# Designing a minibinder against the guanylate kinase-like domain of MAGUK p55 subfamily member 3

The target was the guanylate kinase-like domain of human MAGUK p55 subfamily member 3.

Target sequence: PRLVVLIGSLGARLHELKQKVVAENPQHFGVAVPHTTRPRKSHEKEGVEYHFVSKQAFEADLHHNKFLEHGEYKENLYGTSLEAIQAVMAKNKVCLVDVEPEALKQLRTSEFKPYIIFVKPAIQEKRKTPPMSPACEDTAAPFDEQQQEMAASAAFIDRHYGHLVDAVLVKEDLQGAYSQLKVVLE

Starting binder: SDDDDDDLDDYARMKAAKRVARMIMIKLRELGVSEEDLKRYRRKLESIGEAAEEAVEELKKKYSSAPAVQRLLKIYEKIFNGQ

All structures and effects on binding described here were predicted by computation, and none was measured.

## The binder's loops

Step 1 introduced D4->E and K27->R, which were computed to be neutral. In the binder's N-terminal loop, E4 gained a backbone hydrogen bond to target H43, while R27 in helix 1 formed a salt bridge with target E149. The starting design remained the baseline, since only favorable steps were carried forward.

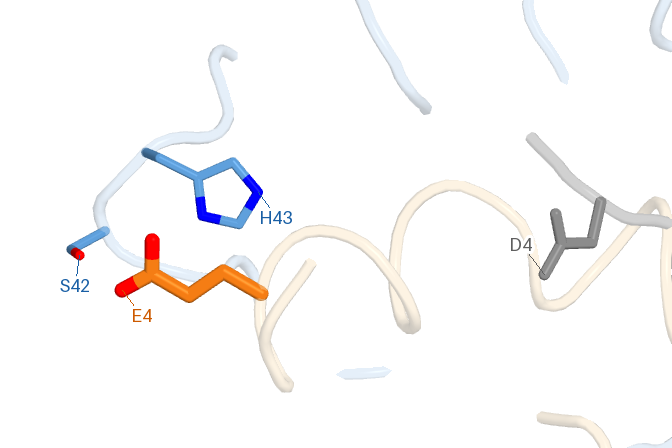
D4->E near target S42 and H43, with the old binder laid onto the new pose, the old side chain gray, the new one orange and target residues blue. In every panel, a dashed line is a polar contact in that particular model; the discussion ignores those that don't recur across predictions.

Step 2, I48->M with A51->S, made no appreciable difference to the prediction. The loop methionine still lay against target Y73 but lacked isoleucine's backbone hydrogen bond to target K74. Binder position 51, in helix 3, had no lasting contact either way.

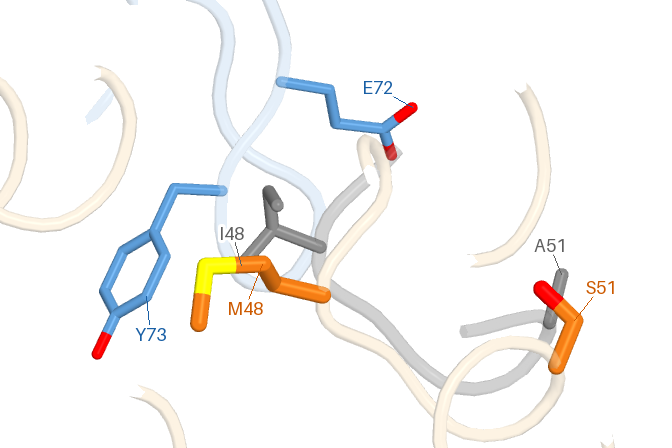
I48->M and A51->S, with target E72 and Y73.

Step 3 paired A12->D with I48->E and also came out neutral. The two acids kept their predecessors' contacts with target H15 and Y73, respectively. Binder D12 sat near the like charge of target D98, a cost perhaps offset by binder R19 pairing with that aspartate.

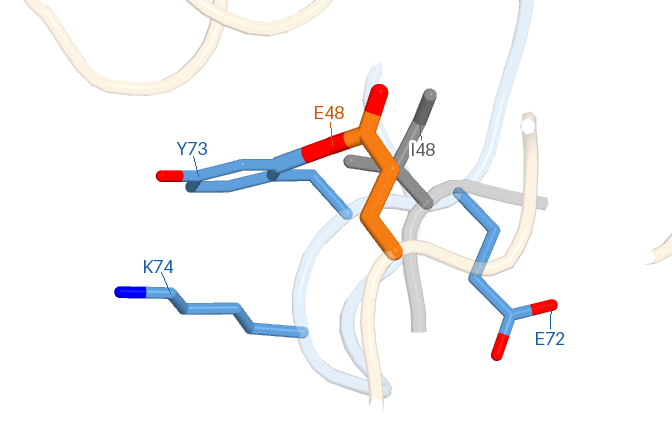
I48->E beside target E72, Y73 and K74.

## Helices 1 and 4 and their neighbors

In step 4, I26->A and L72->F were computed to be unfavorable. Alanine in helix 1 lost isoleucine's contact with target F156. The phenylalanine in helix 4 stayed against target E149 and reached target L10, but binder R71 lost its salt bridge to E149. Either lost hydrophobic contact or added bulk could have been responsible.

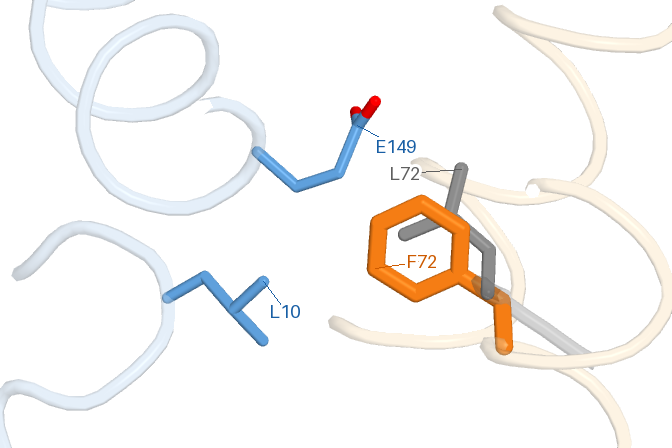
L72->F beside target L10 and E149.

Step 5 tried Y11->L and K15->A in helix 1, with little predicted effect. Leucine retained target P34 but gave up tyrosine's contacts with target Y78 and G79 and its hydrogen bonds to T80. Alanine removed a salt bridge to target D98, along with a possible repulsion from target K18. The contacts did not explain why so much loss was tolerated.

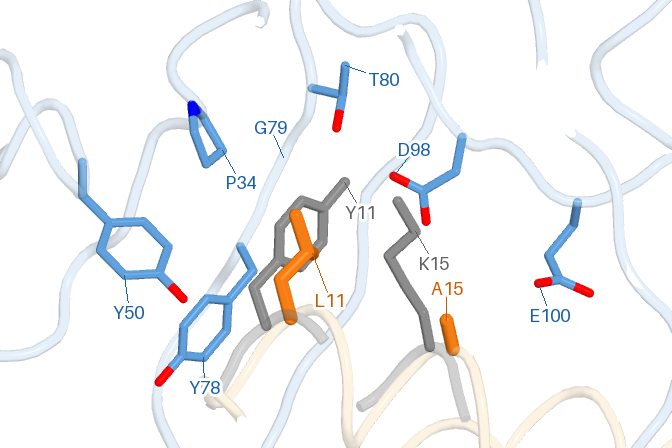
Y11->L and K15->A, with target P34, Y50, Y78, T80 and D98.

E46->K and A68->H, in step 6, were computed to be neutral. Where alanine had only grazed target E149, histidine hydrogen-bonded to it and leaned on target Q148. Binder position 46, in helix 2, lost a marginal contact with target E72.

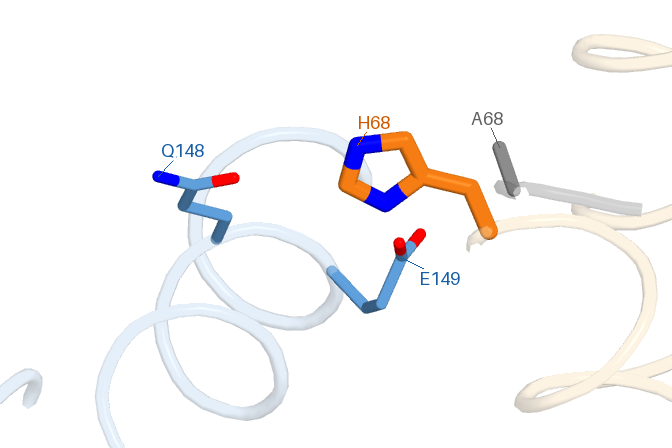
A68->H beside target Q148 and E149.

Step 7 combined A68->H with D9->N and again matched the baseline. Histidine repeated its hydrogen bond to target E149, and asparagine turned a faint contact with target H15 into another. Binder R22 lost its salt bridge to target E102, which may have cancelled those gains.

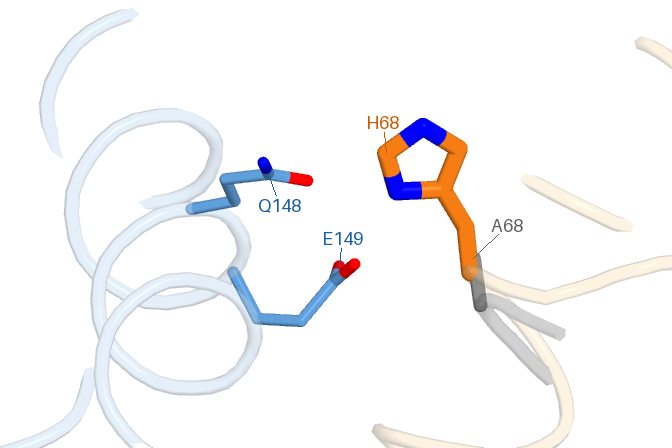
A68->H, with target Q148 and E149.

For S47->Q and L72->I in step 8, the prediction stayed level. Glutamine settled against target E72, which serine had only brushed. Isoleucine met target E149 much as leucine had, suggesting that either aliphatic shape fitted there.

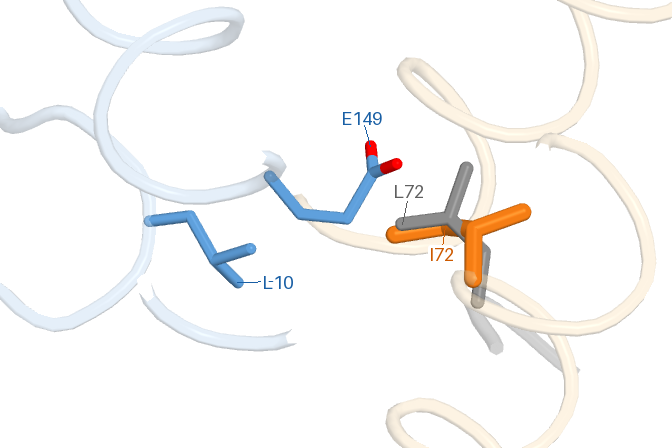
L72->I near target L10 and E149.

## Around target H15, Y73 and F156

Step 9 brought D9->P and K60->R, and the pair was computed to be favorable. Proline, just ahead of helix 1, rested against target H15, which aspartate had scarcely reached, and binder V20 gained contact with target L10. Binder position 60 made no stable contact before or after. Proline may have stiffened the entry to the helix, though its effect was not isolated. Both mutations joined the baseline.

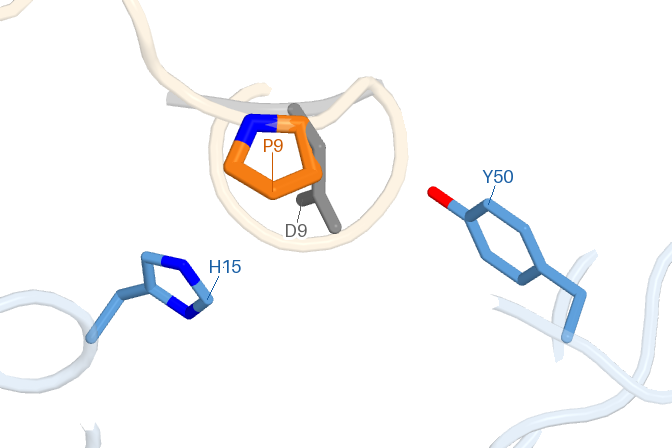
D9->P beside target H15 and Y50.

Against this new baseline, D2->Y and F80->A in step 10 were neutral. Tyrosine found target R13, whereas aspartate had had no regular partner. Binder position 80 only skimmed target Y73 and K74 with either side chain, so its ring appeared dispensable.

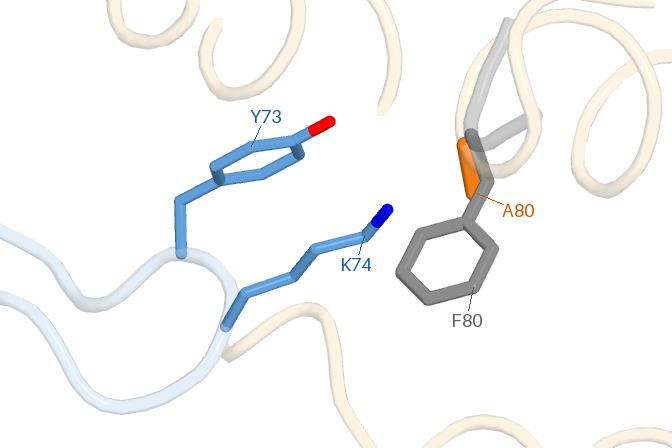
F80->A near target Y73 and K74.

Step 11, D5->Q with R13->Y, produced no clear computed change. Glutamine hydrogen-bonded to target H43, in place of aspartate's glancing contacts with target R13 and E16. At binder position 13, tyrosine lay against target Y73 as arginine had, suggesting that this contact did not require a charge.

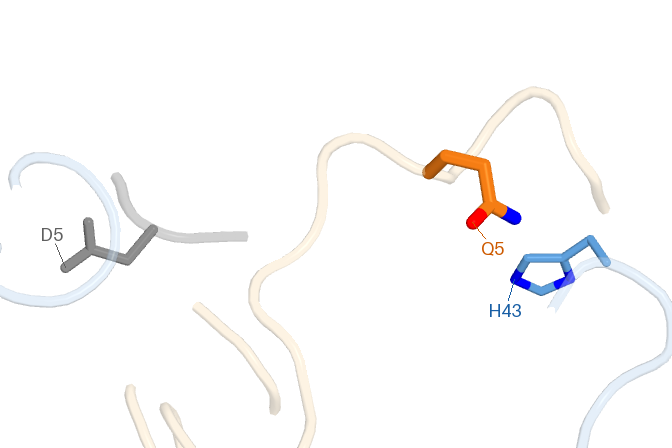
D5->Q near target H43, with the old binder laid onto the new pose.

In step 12, I26->V and I48->M were computed to be favorable, and both were kept. Valine preserved the contact with target F156 that alanine had lost, and binder R22 and M23 now touched that ring too. Methionine again held target Y73 without the backbone bond to target K74. Because I48->M had been part of a neutral pair in step 2, closer packing around F156 seemed the likelier explanation.

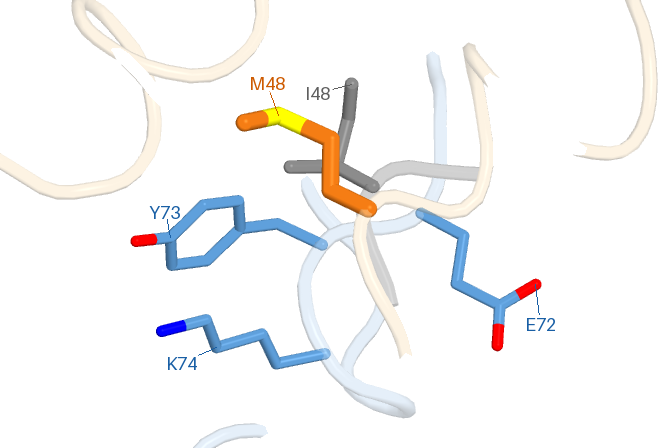
I48->M beside target E72, Y73 and K74.

## The target's H70–Y73 strand and the surfaces along helix 1

Step 13 tested P9->L and M14->Y, with a neutral result. Leucine lost proline's contact with target H15. Methionine had stretched along target G71, E72 and Y73, whereas tyrosine touched G71 and hydrogen-bonded to the backbone of target H70. Binder K18 lost its own bond to that backbone, so the exchange may have been even.

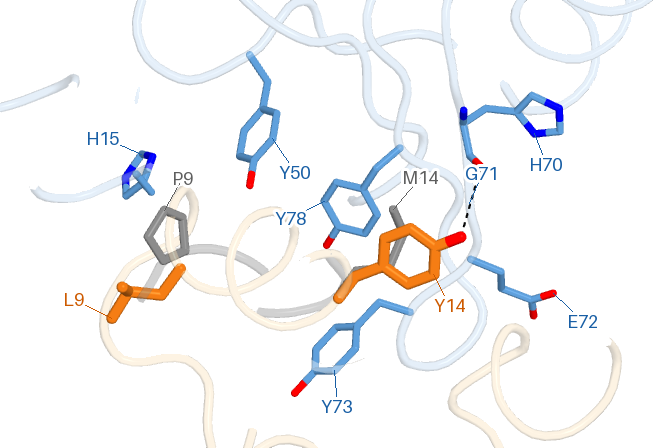
M14->Y and P9->L, with target H15, H70, G71, E72 and Y73.

The prediction hardly moved for S47->D and Y63->F in step 14. Aspartate replaced a lightly touching serine and put a like charge near target E72, apparently at little cost. Neither aromatic residue at binder position 63 engaged the target consistently.

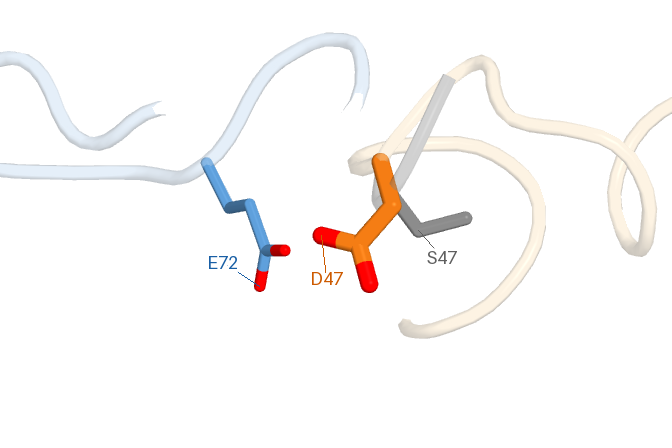
S47->D beside target E72.

Step 15, P9->Y with R22->K, was computed to be unfavorable. Tyrosine kept the contact with target H15. Arginine had bridged target E100 and E102 while lying against P101 and F156, but lysine retained only the E102 salt bridge. The broad guanidinium group probably suited this mixed site better, although hydrogen bonds from binder D10 and Y11, next to the other mutation, were also lost.

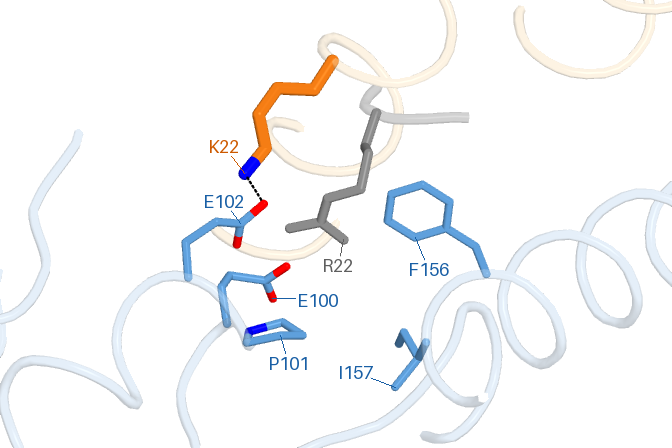
R22->K among target E100, P101, E102 and F156.

M14->Y and R19->H, in step 16, were computed to be strongly unfavorable. Tyrosine touched target G71 and Y73 but no longer E72. Histidine traded arginine's salt bridges to target D98 and E100 for contacts with target S9, L10, S153 and I157, and binder R22 also lost E100. Since M14->Y had been tolerated in step 13, the loss of charge pairing at this acidic patch was the more plausible cause.

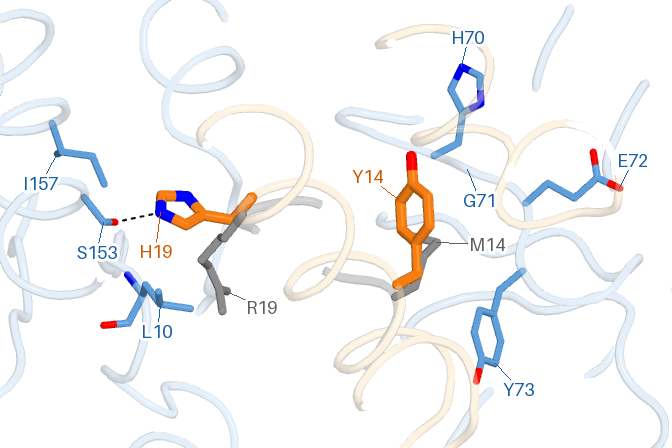
R19->H and M14->Y, with target L10, G71, Y73, S153 and I157.

Step 17 combined M14->I with F80->L, a pair computed to be favorable and taken into the baseline. Isoleucine kept methionine's contacts along the target strand and added target Y78. Leucine exchanged phenylalanine's contact with target K74 for a backbone hydrogen bond to target Y73. Compact aliphatic side chains may have fitted around these tyrosines better, even though binder Y11 lost target Y50. Neither mutation could be credited alone.

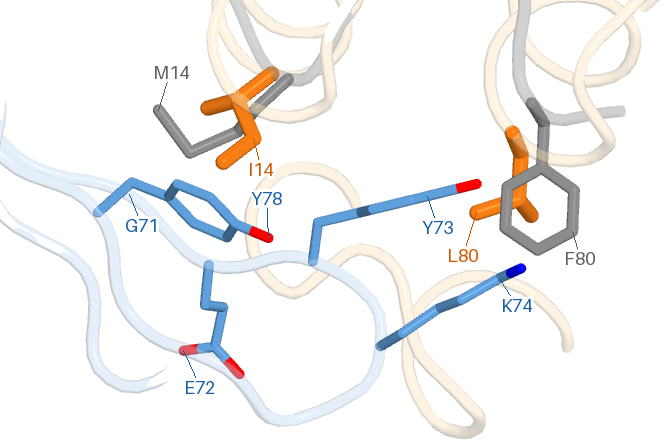
M14->I and F80->L, with target G71, E72, Y73, K74 and Y78.

In step 18, P9->D and K78->R left the prediction essentially unchanged. The restored aspartate touched target H15 and hydrogen-bonded to target Y50, while binder position 78 still only grazed target Q146. Proline therefore seemed unnecessary in this background.

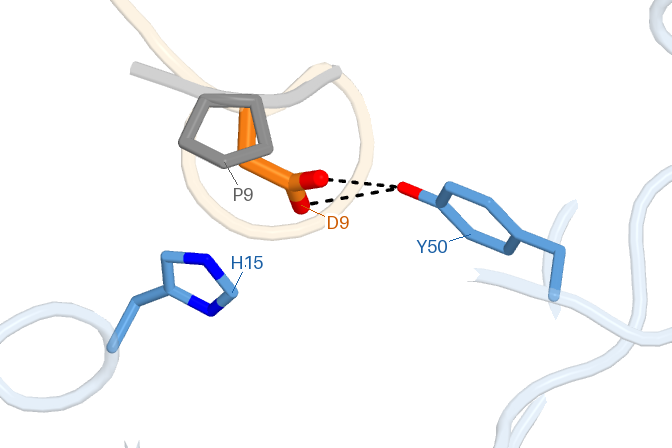
P9->D beside target H15 and Y50.

Step 19 introduced L8->D and M23->Y, and the computed effect was strongly unfavorable. Aspartate gave a previously unengaged position a salt bridge to target K41. Tyrosine kept target A152 and S153, reached L10 and hydrogen-bonded to E149, but lost methionine's contact with F156. The binder shifted, and its D10 lost target R38, Y73 and Y78. The rigid ring may have displaced helix 1, though a pull from the loop could not be excluded.

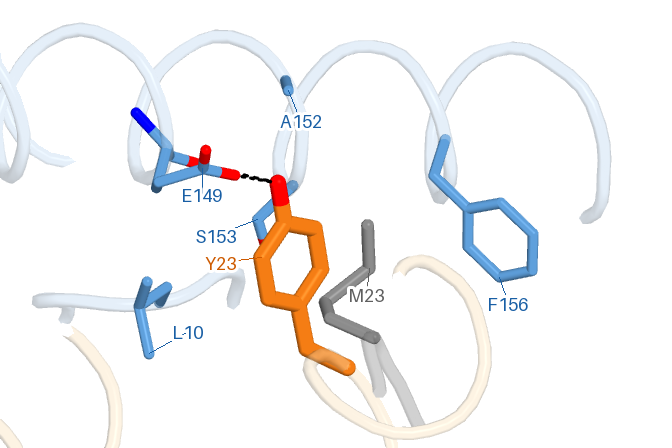
M23->Y among target L10, E149, A152, S153 and F156.

## The interface as a whole

The best design came from step 17 and was predicted to be far more favorable than the start, with a confidently modelled interface. It carried D9->P, M14->I, I26->V, I48->M, K60->R and F80->L.

Final binder: SDDDDDDLPDYARIKAAKRVARMIMVKLRELGVSEEDLKRYRRKLESMGEAAEEAVEELRKKYSSAPAVQRLLKIYEKILNGQ

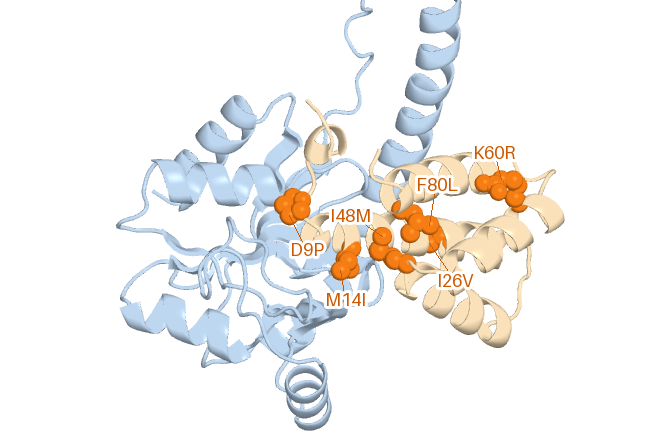
The final complex, with the target pale blue, the binder pale orange and side chains that differ from the start as orange spheres.

The predictions favored an interface carried by binder helix 1, with arginines at positions 19 and 22 facing the target's acidic D98, E100 and E102. They also favored moderately sized hydrophobic side chains: binder M23 and V26 against target F156, and binder I14, supported by M48 and L80, around target Y73. Binder D10 paired with target R38 and Y78, while binder R71 and an aliphatic residue at 72 met target E149. Binder Y11 and K15 made extensive contacts but tolerated joint replacement, and extra polar contacts from the N-terminal loop brought no evident predicted gain.

Because mutations came in pairs, the changes to avoid remained inferences. The predictions weighed most heavily against designs with histidine at binder position 19 or tyrosine at 23, and also against those with lysine at 22, or alanine at 26 together with phenylalanine at 72.